# Fitting an antibody to a VRR-NUC domain

The surface this antibody Fv covers on its target, a bacterial VRR-NUC domain-containing protein, centres on a largely hydrophobic strand flanked by helices and loops bearing charged side chains. Every structure and outcome here comes from computation, and none from experiment.

Target sequence: MDKVQNIVRHADVSEKAIERYLCKVVKQLGGVCLKYSNPGATGYPDRVALMPAGVCLWFELKSKGRKVSKVQAIRIKELESIGHAVYVCDSKESINTVFSELRYDI

Starting design: VH: QVQLVQSGAEVKKPGSSVKVSCKASGGDFSNAAIHWVRQAPGQGLEWIGRIIAWYGSINYNQKFKGRATITADKSTSTAYMELSSLRSEDTAVYYCARSLSGPRQGMDYWGQGTLVTVSS VL: QIQLTQSPSSLSASVGDRVTITCSASSSILNLYWYQQKPGKAPKAWIYYADKLASGVPSRFSGSGSGTDYTLTISSLQPEDFATYYCQQASNNLWTFGGGTKVEIK

Here is the predicted structure of the unmutated complex.
């Protein structure tokens, strides 16, 4: 019972489902949601949201309750040190919160 | 709902140090920046610095560089500001305030303030 | 670093008056914030992004401006609007405040 219920609960909050939601929200707000992949340097955030007015937002997406890795944390700190916005999100609600606090209508 | 609760008032002698705490609750600490802002009696607001607690990204007002040390403990969602080599002109109410991380953000939530008095 | 100059430093006005306070930046800024502070209390977020009212702020308040010149306007001053108002900007990971405008009721 607990295995099946735990699998069902965790399956609803998959990293791919959260990624699809992010891209939906970004597109609805007039932005472009690009996947970032760098085989030569791991740990960079998964998505770059290019918003209107030249605003660039980075998103590290995790399954519910999962934390960033040590390498990911290093990359995020590097990006922030040179002035880029990076957000870690593990749910639709955390994505909604970020955009709401950035004062977008979602 | 985000709340910021600060440590209690302190009386300090010149030349000593003070460390003020700011415990955040009711929100996601991961994307939060904690700022420190002071206000001397009858004066305006003065930004000291900020930390993005999850990643340890810190910026200081140049005026306080070398005297202020901002830290955070992720496990307790608590930020700290330590000010060393205290002088009488450091007497002020010290606030912590929270913003979303990233550049160009405003401060949505404020702590209650901590009075630090520096006197002989 | 960018300096913010608020005008006037203080003013007295009657209940019902239109009150305008200004915040001028030493160079162009992208976003300006306003805070209301009452004696003995922490500041409260009041206006975001120059013209967006924070939750619970009465509609008699408005903000406007871009570039270097910004205003906060109270269309019909009420006794509870008795406070000091601060503007604030963030640029290049430096946050600065204006000197404040104290609003007093005649």
């Amino acid at each position: 019972m607990d295995k099946v219920q735990n699998i069902v609960r965790h399956a609803d909050v998959s990293e791919k489902a959260i990624e699809r939601y992010l891209c939906k929200v970004v597109k609805q707000l007039g932005g472009v949601c690009l996947k970032y992949s760098n085989p030569g340097a791991t740990g960079y955030p998964d998505r770059v949201a290019l918003m209107p007015a030249g605003v660039c937002l980075w998103f590290e997406l995790k399954s519910k309750g999962r934390k960033v890795s040590k390498v990911q944390a290093i990359r995020i700190k590097e990006l922030e040190s040179i002035g880029h916005a990076v957000y870690v999100c593990d749910s639709k609600e955390s994505i909604n919160t970020v955009f709401s606090e950035l004062r977008y209508d979602i | 709902q985000v709340q910021l609760v600060q440590s209690g008032a302190e009386v300090k002698k010149p030349g000593s140090s003070v460390k003020v705490s700011c415990k955040a609750s009711g929100g996601d600490f991961s994307n939060a920046a904690i700022h420190w802002v002071r206000q001397a009696p009858g004066q305006g607001l003065e930004w000291i610095g900020r930390i993005i607690a999850w990643y340890g990204s810190i910026n200081y007002n140049q005026k306080f560089k070398g005297r202020a040390t901002i830290t955070a403990d992720k496990s307790t969602s608590t930020a700290y500001m330590e000010l060393s080599s205290l002088r009488s002109e450091d007497t002020a109410v010290y606030y912590c305030a929270r913003s979303l991380s990233g550049p160009r953000q405003g401060m949505d939530y404020w702590g209650q303030g901590t009075l630090v008095t520096v006197s002989s | 670093q960018i300096q913010l100059t608020q005008s006037p430093s203080s003013l007295s006005a009657s209940v019902g008056d239109r009150v305008t306070i200004t915040c001028s930046a030493s160079s162009s800024i992208l976003n300006l914030y306003w805070y209301q502070q009452k004696p003995g209390k922490a500041p409260k977020a009041w206006i975001y992004y120059a013209d967006k009212l924070a939750s619970g702020v009465p509609s008699r308040f408005s903000g406007s401006g871009s570039g270097t010149d910004y205003t906060l306007t109270i269309s019909s001053l009420q006794p509870e609007d008795f406070a000091t108002y601060y503007c604030q900007q963030a640029s290049n990971n430096l946050w600065t405040f204006g000197g404040g405008t104290k609003v007093e009721i005649k």

Numbering runs sequentially along each chain. Binder residues are marked HC (heavy chain) or LC (light chain); unmarked residues are the target's.

Initially, HC Asn31 and HC Ser101 hydrogen-bond to the strand at Val88 and Tyr87, respectively. HC Leu100 rests against Tyr87, Glu101 and Leu102, HC Arg98 pairs with Glu101, and LC Tyr48 and LC Tyr49 meet Arg103. Each variant is built on the parent, the best design so far.

## Variant 1

The binder with HC N31I, R98K and S101I is predicted to be far weaker than the parent. These positions supplied hydrogen bonds to the strand and the Glu101 salt bridge. Losing polar contacts may matter, but without a reliable pose no single mutation can be blamed.

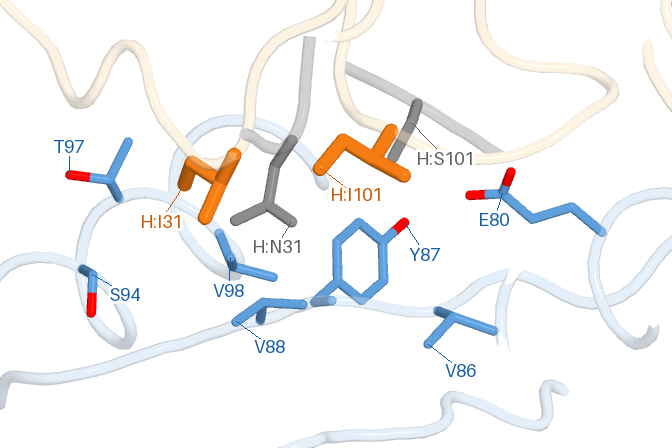
HC N31I and S101I near Tyr87 and Val88, with old side chains gray, new ones orange and target residues blue. Here and below, any dashes link polar atoms that lie close in one sampled model; a bond that most other predictions lack is treated as absent in the text.

## Variant 2

With HC Y55L, R98N and Q105D, predicted affinity falls sharply. No dependable pose emerges. The ring that lay against Ala73 and Ile76 is gone, and removing a positive charge while adding a negative one probably suits the Glu101 region poorly.

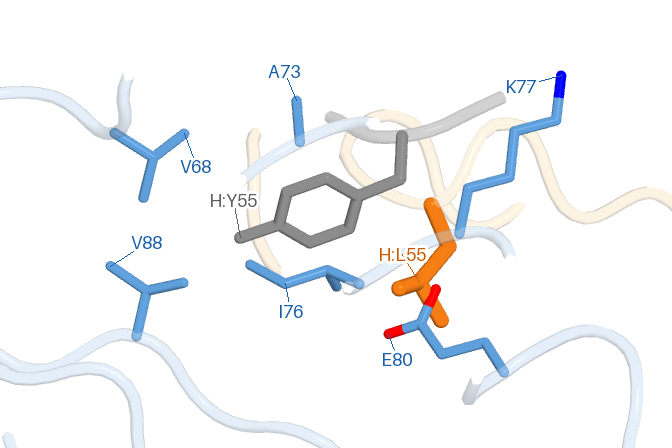
HC Y55L, overlaid on the parent's pose, near Ala73 and Ile76.

## Variant 3

Relative to the parent, LC K52R is predicted to weaken association greatly. The CDR-L2 lysine only grazed Arg103, and arginine preserves its charge, yet the binder can no longer be placed reliably. The contacts do not explain this.

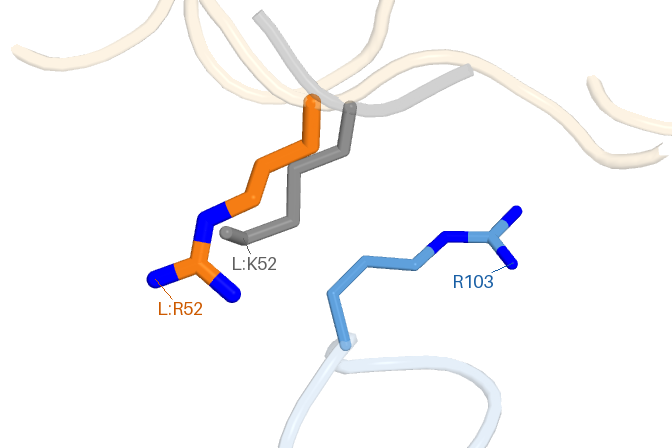
LC K52R beside Arg103.

## Variant 4

In predicted binding, HC G56P and G102R with LC Y48N are a large step backward. The pose becomes uncertain. Both glycines lay close to the target, where rigidity or bulk may fit badly, and the tyrosine that hydrogen-bonded to Arg103 is also removed.

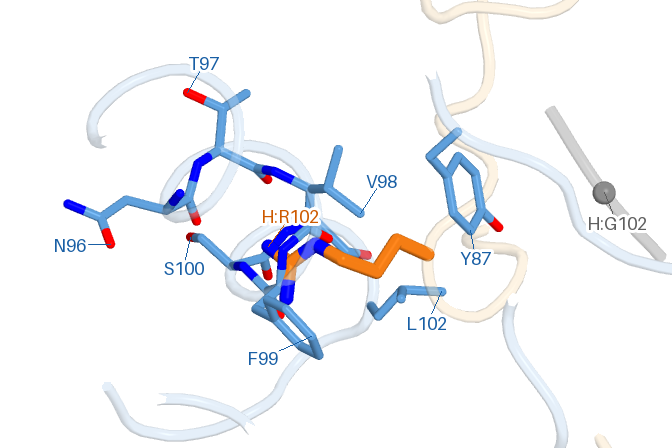
HC G102R, overlaid on the parent's pose, near Tyr87, Val98 and Glu101.

## Variant 5

The binder with HC I52Y, S101Y and P103V is modelled as much weaker. The original residues met Glu80, Tyr87 and Ala85, respectively. Two new rings could crowd this patch, though there is no trustworthy pose to check.

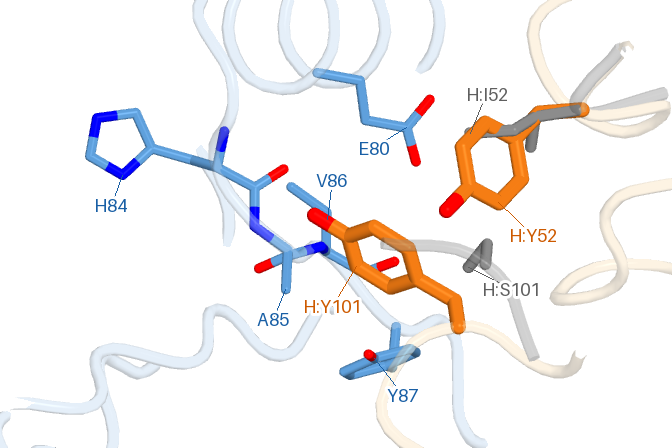
HC S101Y and I52Y, overlaid on the parent's pose, near Glu80 and Tyr87.

## Variant 6

HC R98S sends predicted affinity steeply down. Serine is short and uncharged, so it cannot replace arginine's salt bridge to Glu101, and no convincing pose remains. This isolated mutation suggests that the charge pair helps anchor CDR-H3.

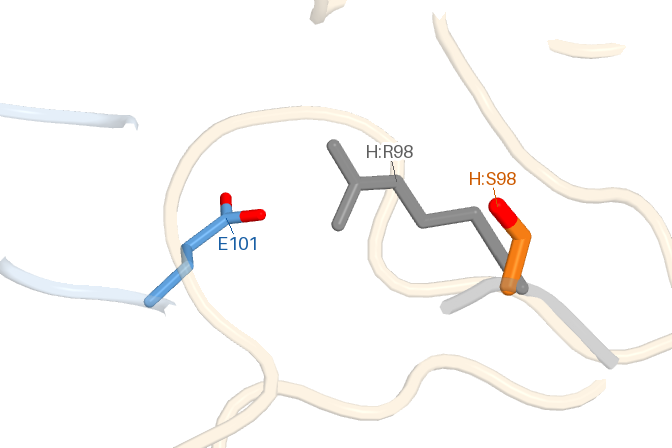
HC R98S, overlaid on the parent's pose, opposite Glu101.

## Variant 7

Compared with the parent, HC S30I with LC Y48I and N93Y strengthens the predicted association. LC Asn93 only skimmed the target, whereas tyrosine lies along Ser81, Ile82 and Gly83 and hydrogen-bonds to their backbone. Its broad ring and polar tip plausibly suit this helix end. HC Ile30 gains contact with Val88, while LC Ile48 gives up the hydrogen bond to Arg103.

The pose also shifts, separating HC Trp54 from Lys67 and HC Tyr55 from Ala73. Credit belongs to the combination, which becomes the parent.

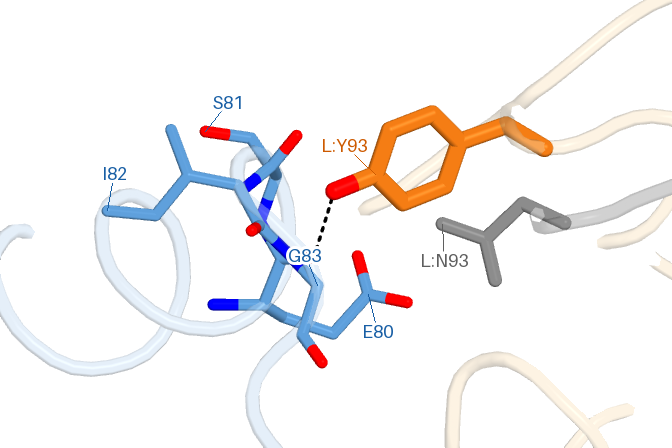
LC N93Y beside Glu80, Ser81, Ile82 and Gly83.

## Variant 8

For predicted binding, HC G56D and S101P with LC N92G are a major setback. In the parent, HC Gly56 and HC Ser101 make backbone hydrogen bonds to Lys77 and Tyr87. Altered backbone preferences could disturb both, although the variant's placement is unresolved.

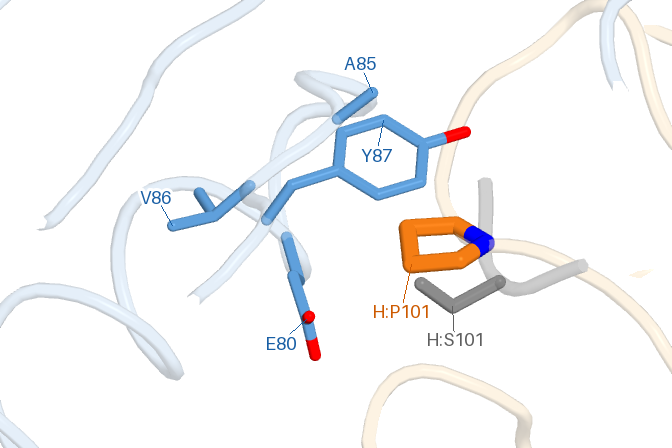
HC S101P near Ala85, Val86 and Tyr87.

## Variant 9

The binder with HC I34F is predicted to be stronger, and becomes the parent. Neither residue at this CDR-H1 position touches the target steadily, although LC Tyr93 gains packing against Glu80. The larger side chain may adjust the loops from within, but the contacts give no direct explanation.

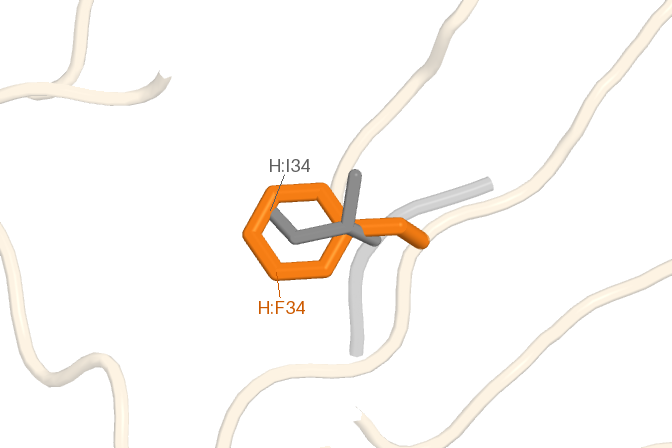
HC I34F, with no target residue close enough to draw.

## Variant 10

With HC S101P alone, computed affinity drops a long way. No reliable pose is found. Proline lacks an amide hydrogen and restricts the backbone, either of which could break the hydrogen bond that serine made to Tyr87.

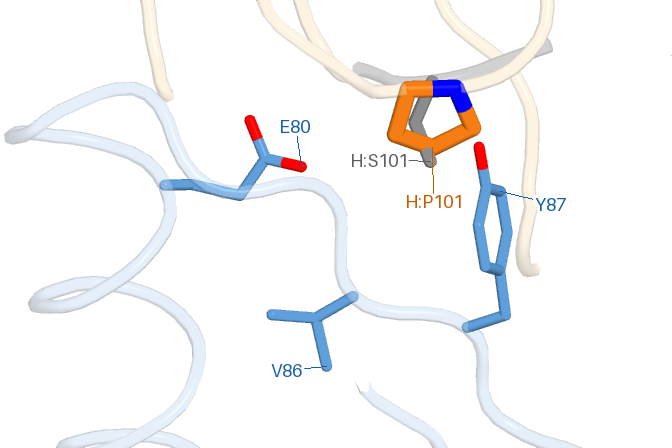
HC S101P near Glu80, Val86 and Tyr87.

## Variant 11

Relative to the parent, HC I30G and D108E with LC K52R strengthen the modelled association, and all three carry forward. HC Glu108 keeps aspartate's salt bridge to Arg103 without its closeness to the like-charged Glu101, so the extra length may relieve repulsion. LC Arg52 hydrogen-bonds to the backbone of Arg103, a residue the lysine only brushed.

HC Gly30 gives up the Val88 contact, but HC Asp28 reaches Thr97 and HC Tyr55 hydrogen-bonds to Glu80. LC Tyr93 moves its hydrogen bond from the backbone of Glu80 to that of His84. Recall that LC K52R alone fared badly in variant 3: its effect may depend on its surroundings.

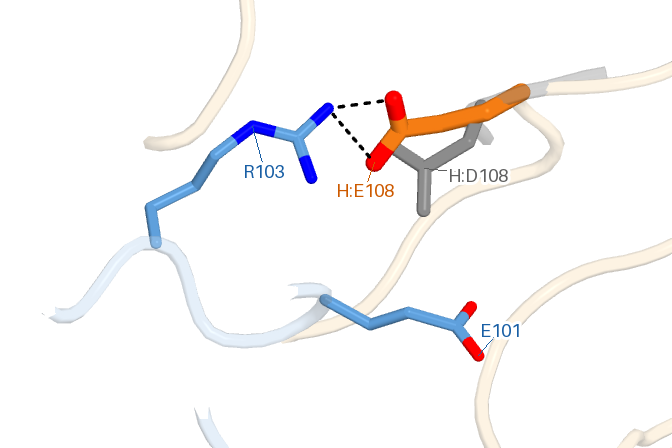
HC D108E near Glu101 and Arg103.

## Variant 12

In terms of expected binding, LC I48Y, N92Y and Y93N are a long step back. LC Tyr48 recovers its hydrogen bond to Arg103, but LC Asn93 loses the hold on Glu80 and His84. LC Tyr92 finds no lasting contact, suggesting that a ring next door is no substitute.

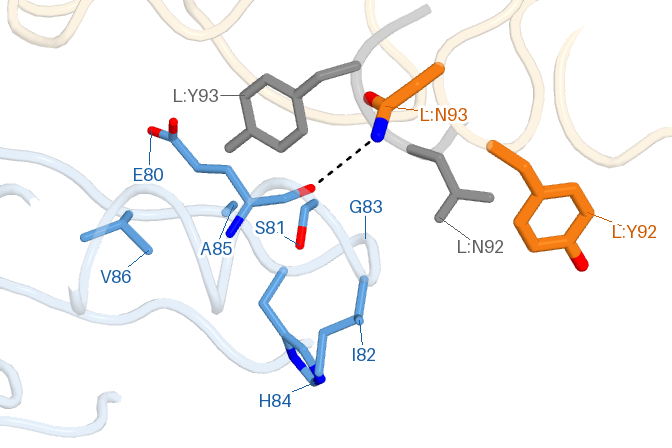
LC Y93N and N92Y beside the stretch from Glu80 to Val86.

## Variant 13

The binder with HC S101P, now made on the updated parent, is predicted to be far weaker. This time there is a pose to read: proline touches Tyr87, but the backbone hydrogen bond is gone, and HC Pro103 leaves Ala85. Packing apparently cannot replace that bond.

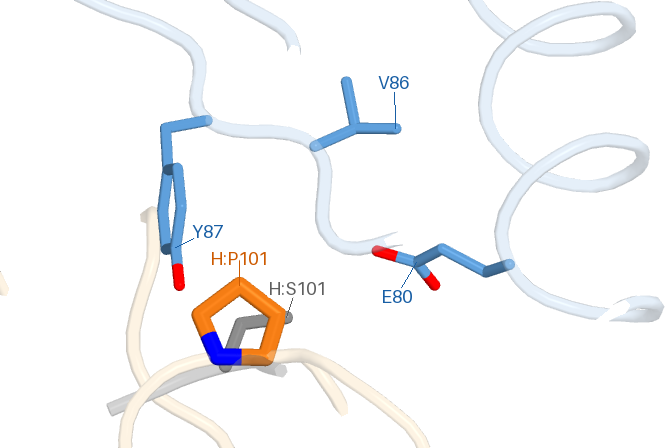
HC S101P with Glu80, Val86 and Tyr87.

## Variant 14

Predicted affinity plunges with HC N31S and Y55S plus LC Y93G. All three original residues combined packing with hydrogen bonding, to Val88, Glu80 and His84, respectively. Smaller replacements probably leave gaps, though no pose is firm enough to show them.

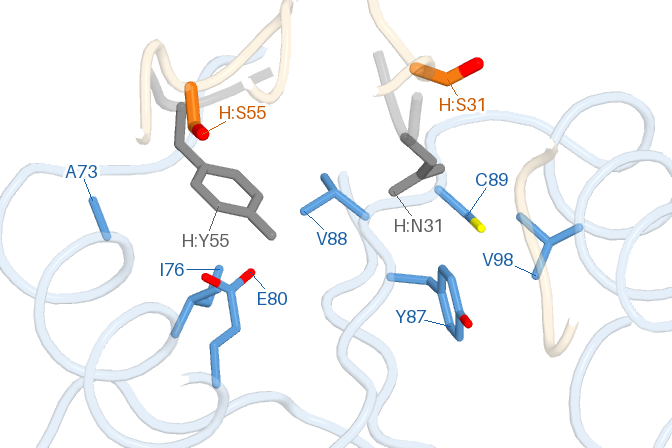
HC Y55S and N31S, overlaid on the parent's pose, near Ile76, Glu80 and Val88.

## Variant 15

Against the parent, HC N31I, W54S and R104V greatly weaken the predicted association. The pose is undetermined. Isoleucine has no side-chain amide for the Val88 backbone, serine is unlikely to cover Val68, Val88 and Asp90 as tryptophan did, and valine may fall short of Val55. Any of these could contribute.

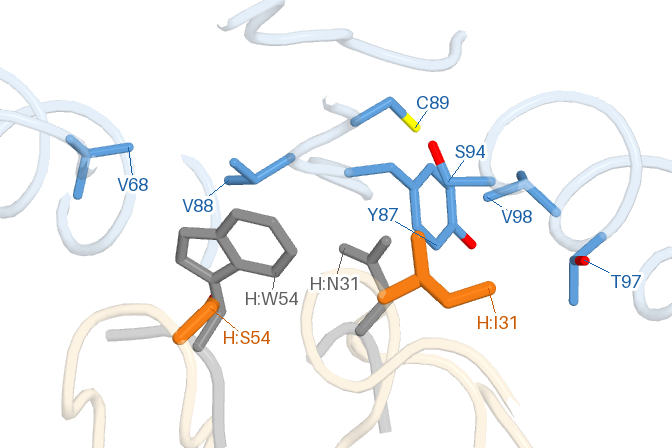
HC N31I and W54S near Val68, Tyr87 and Val88.

## Variant 16

In modelled binding, HC S57G with LC N92S and Y93N is a large loss. Glycine gives up serine's contact with Lys77 and hydrogen bond to Glu80. LC Asn93 bonds to the Glu80 backbone but lacks tyrosine's packing. As in variant 12, the missing ring is a suspect, though its effect is not isolated.

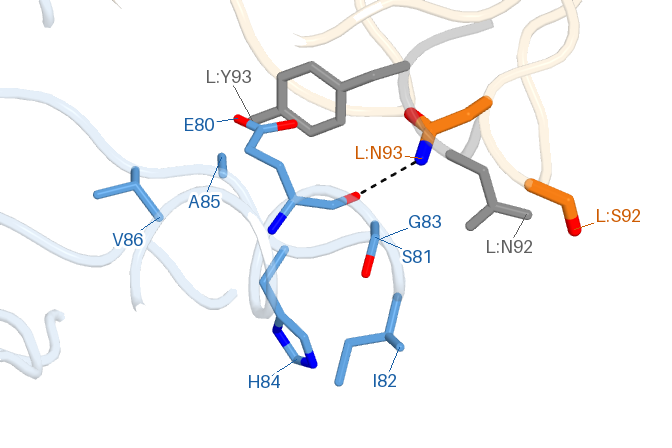
LC Y93N and N92S near Glu80, Gly83 and His84.

## Variant 17

The binder with HC D28H plus LC R52K and N92T is expected to be much weaker. HC His28 meets Ser94 instead of Thr97, and LC Thr92 settles against Ile82 and Gly83. However, LC Lys52 and LC Tyr93 lack the parent's hydrogen bonds to the Arg103 and His84 backbones. Those losses may outweigh the new contacts, including LC Tyr93's bond to Ser81.

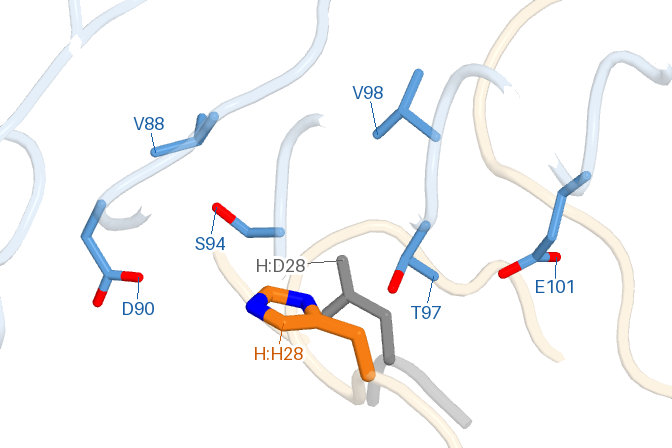
HC D28H near Ser94 and Thr97.

## Variant 18

With HC S101M, R104V and Q105M, predicted affinity is sharply down. HC Met101 keeps the backbone bond to Tyr87 and adds packing, while HC Met105 reaches Leu102. However, HC Val104 loses Val55, and HC Tyr55 stops packing against Glu80 and Val88. Local gains in CDR-H3 may come at the expense of CDR-H2's fit.

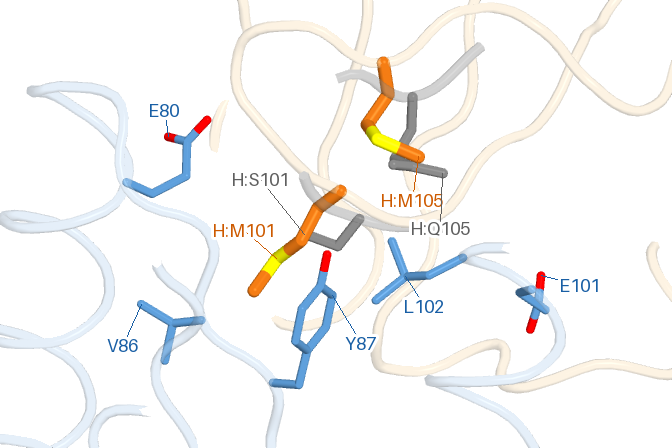
HC S101M and Q105M near Val86, Tyr87 and Leu102.

## The resulting design

Variant 11 is the best overall, carrying HC S30G, I34F and D108E and LC Y48I, K52R and N93Y. It is predicted to bind far better than the start, with moderate confidence in the modelled interface.

Final design: VH: QVQLVQSGAEVKKPGSSVKVSCKASGGDFGNAAFHWVRQAPGQGLEWIGRIIAWYGSINYNQKFKGRATITADKSTSTAYMELSSLRSEDTAVYYCARSLSGPRQGMEYWGQGTLVTVSS VL: QIQLTQSPSSLSASVGDRVTITCSASSSILNLYWYQQKPGKAPKAWIIYADRLASGVPSRFSGSGSGTDYTLTISSLQPEDFATYYCQQASNYLWTFGGGTKVEIK

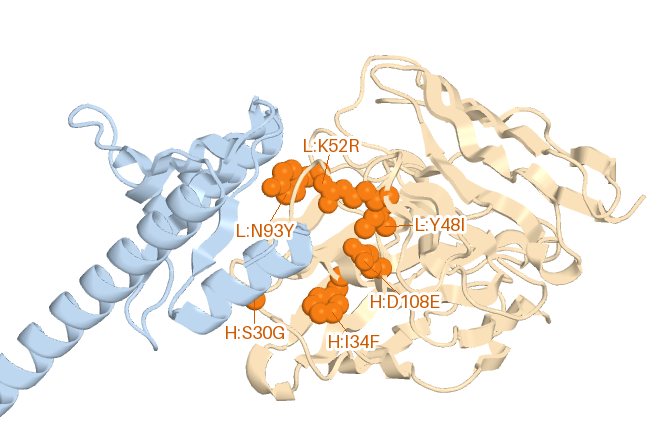
The final complex, with the target pale blue, the binder pale orange and side chains that differ from the start as orange spheres.

## What this target wants

Along the central strand, the predictions favor small polar residues, HC Asn31 and HC Ser101, surrounded by hydrophobic bulk from HC Trp54 and HC Leu100. Around Glu80 and His84, they favor residues that both pack and hydrogen-bond: HC Tyr55, HC Ser57 and LC Tyr93.

Glu101 is best matched by positive HC Arg98, and Arg103 by negative HC Glu108, with LC Arg52 reaching its backbone in this context. Away from direct contact, HC Phe34 is preferred to isoleucine.

The clearest things to avoid are proline at HC 101 and losing the arginine at HC 98. The predictions also discourage shrinking the contacting aromatics of CDR-H2 and CDR-L3 or adding bulk to CDR-H3, although that advice rests on mutations made in combination.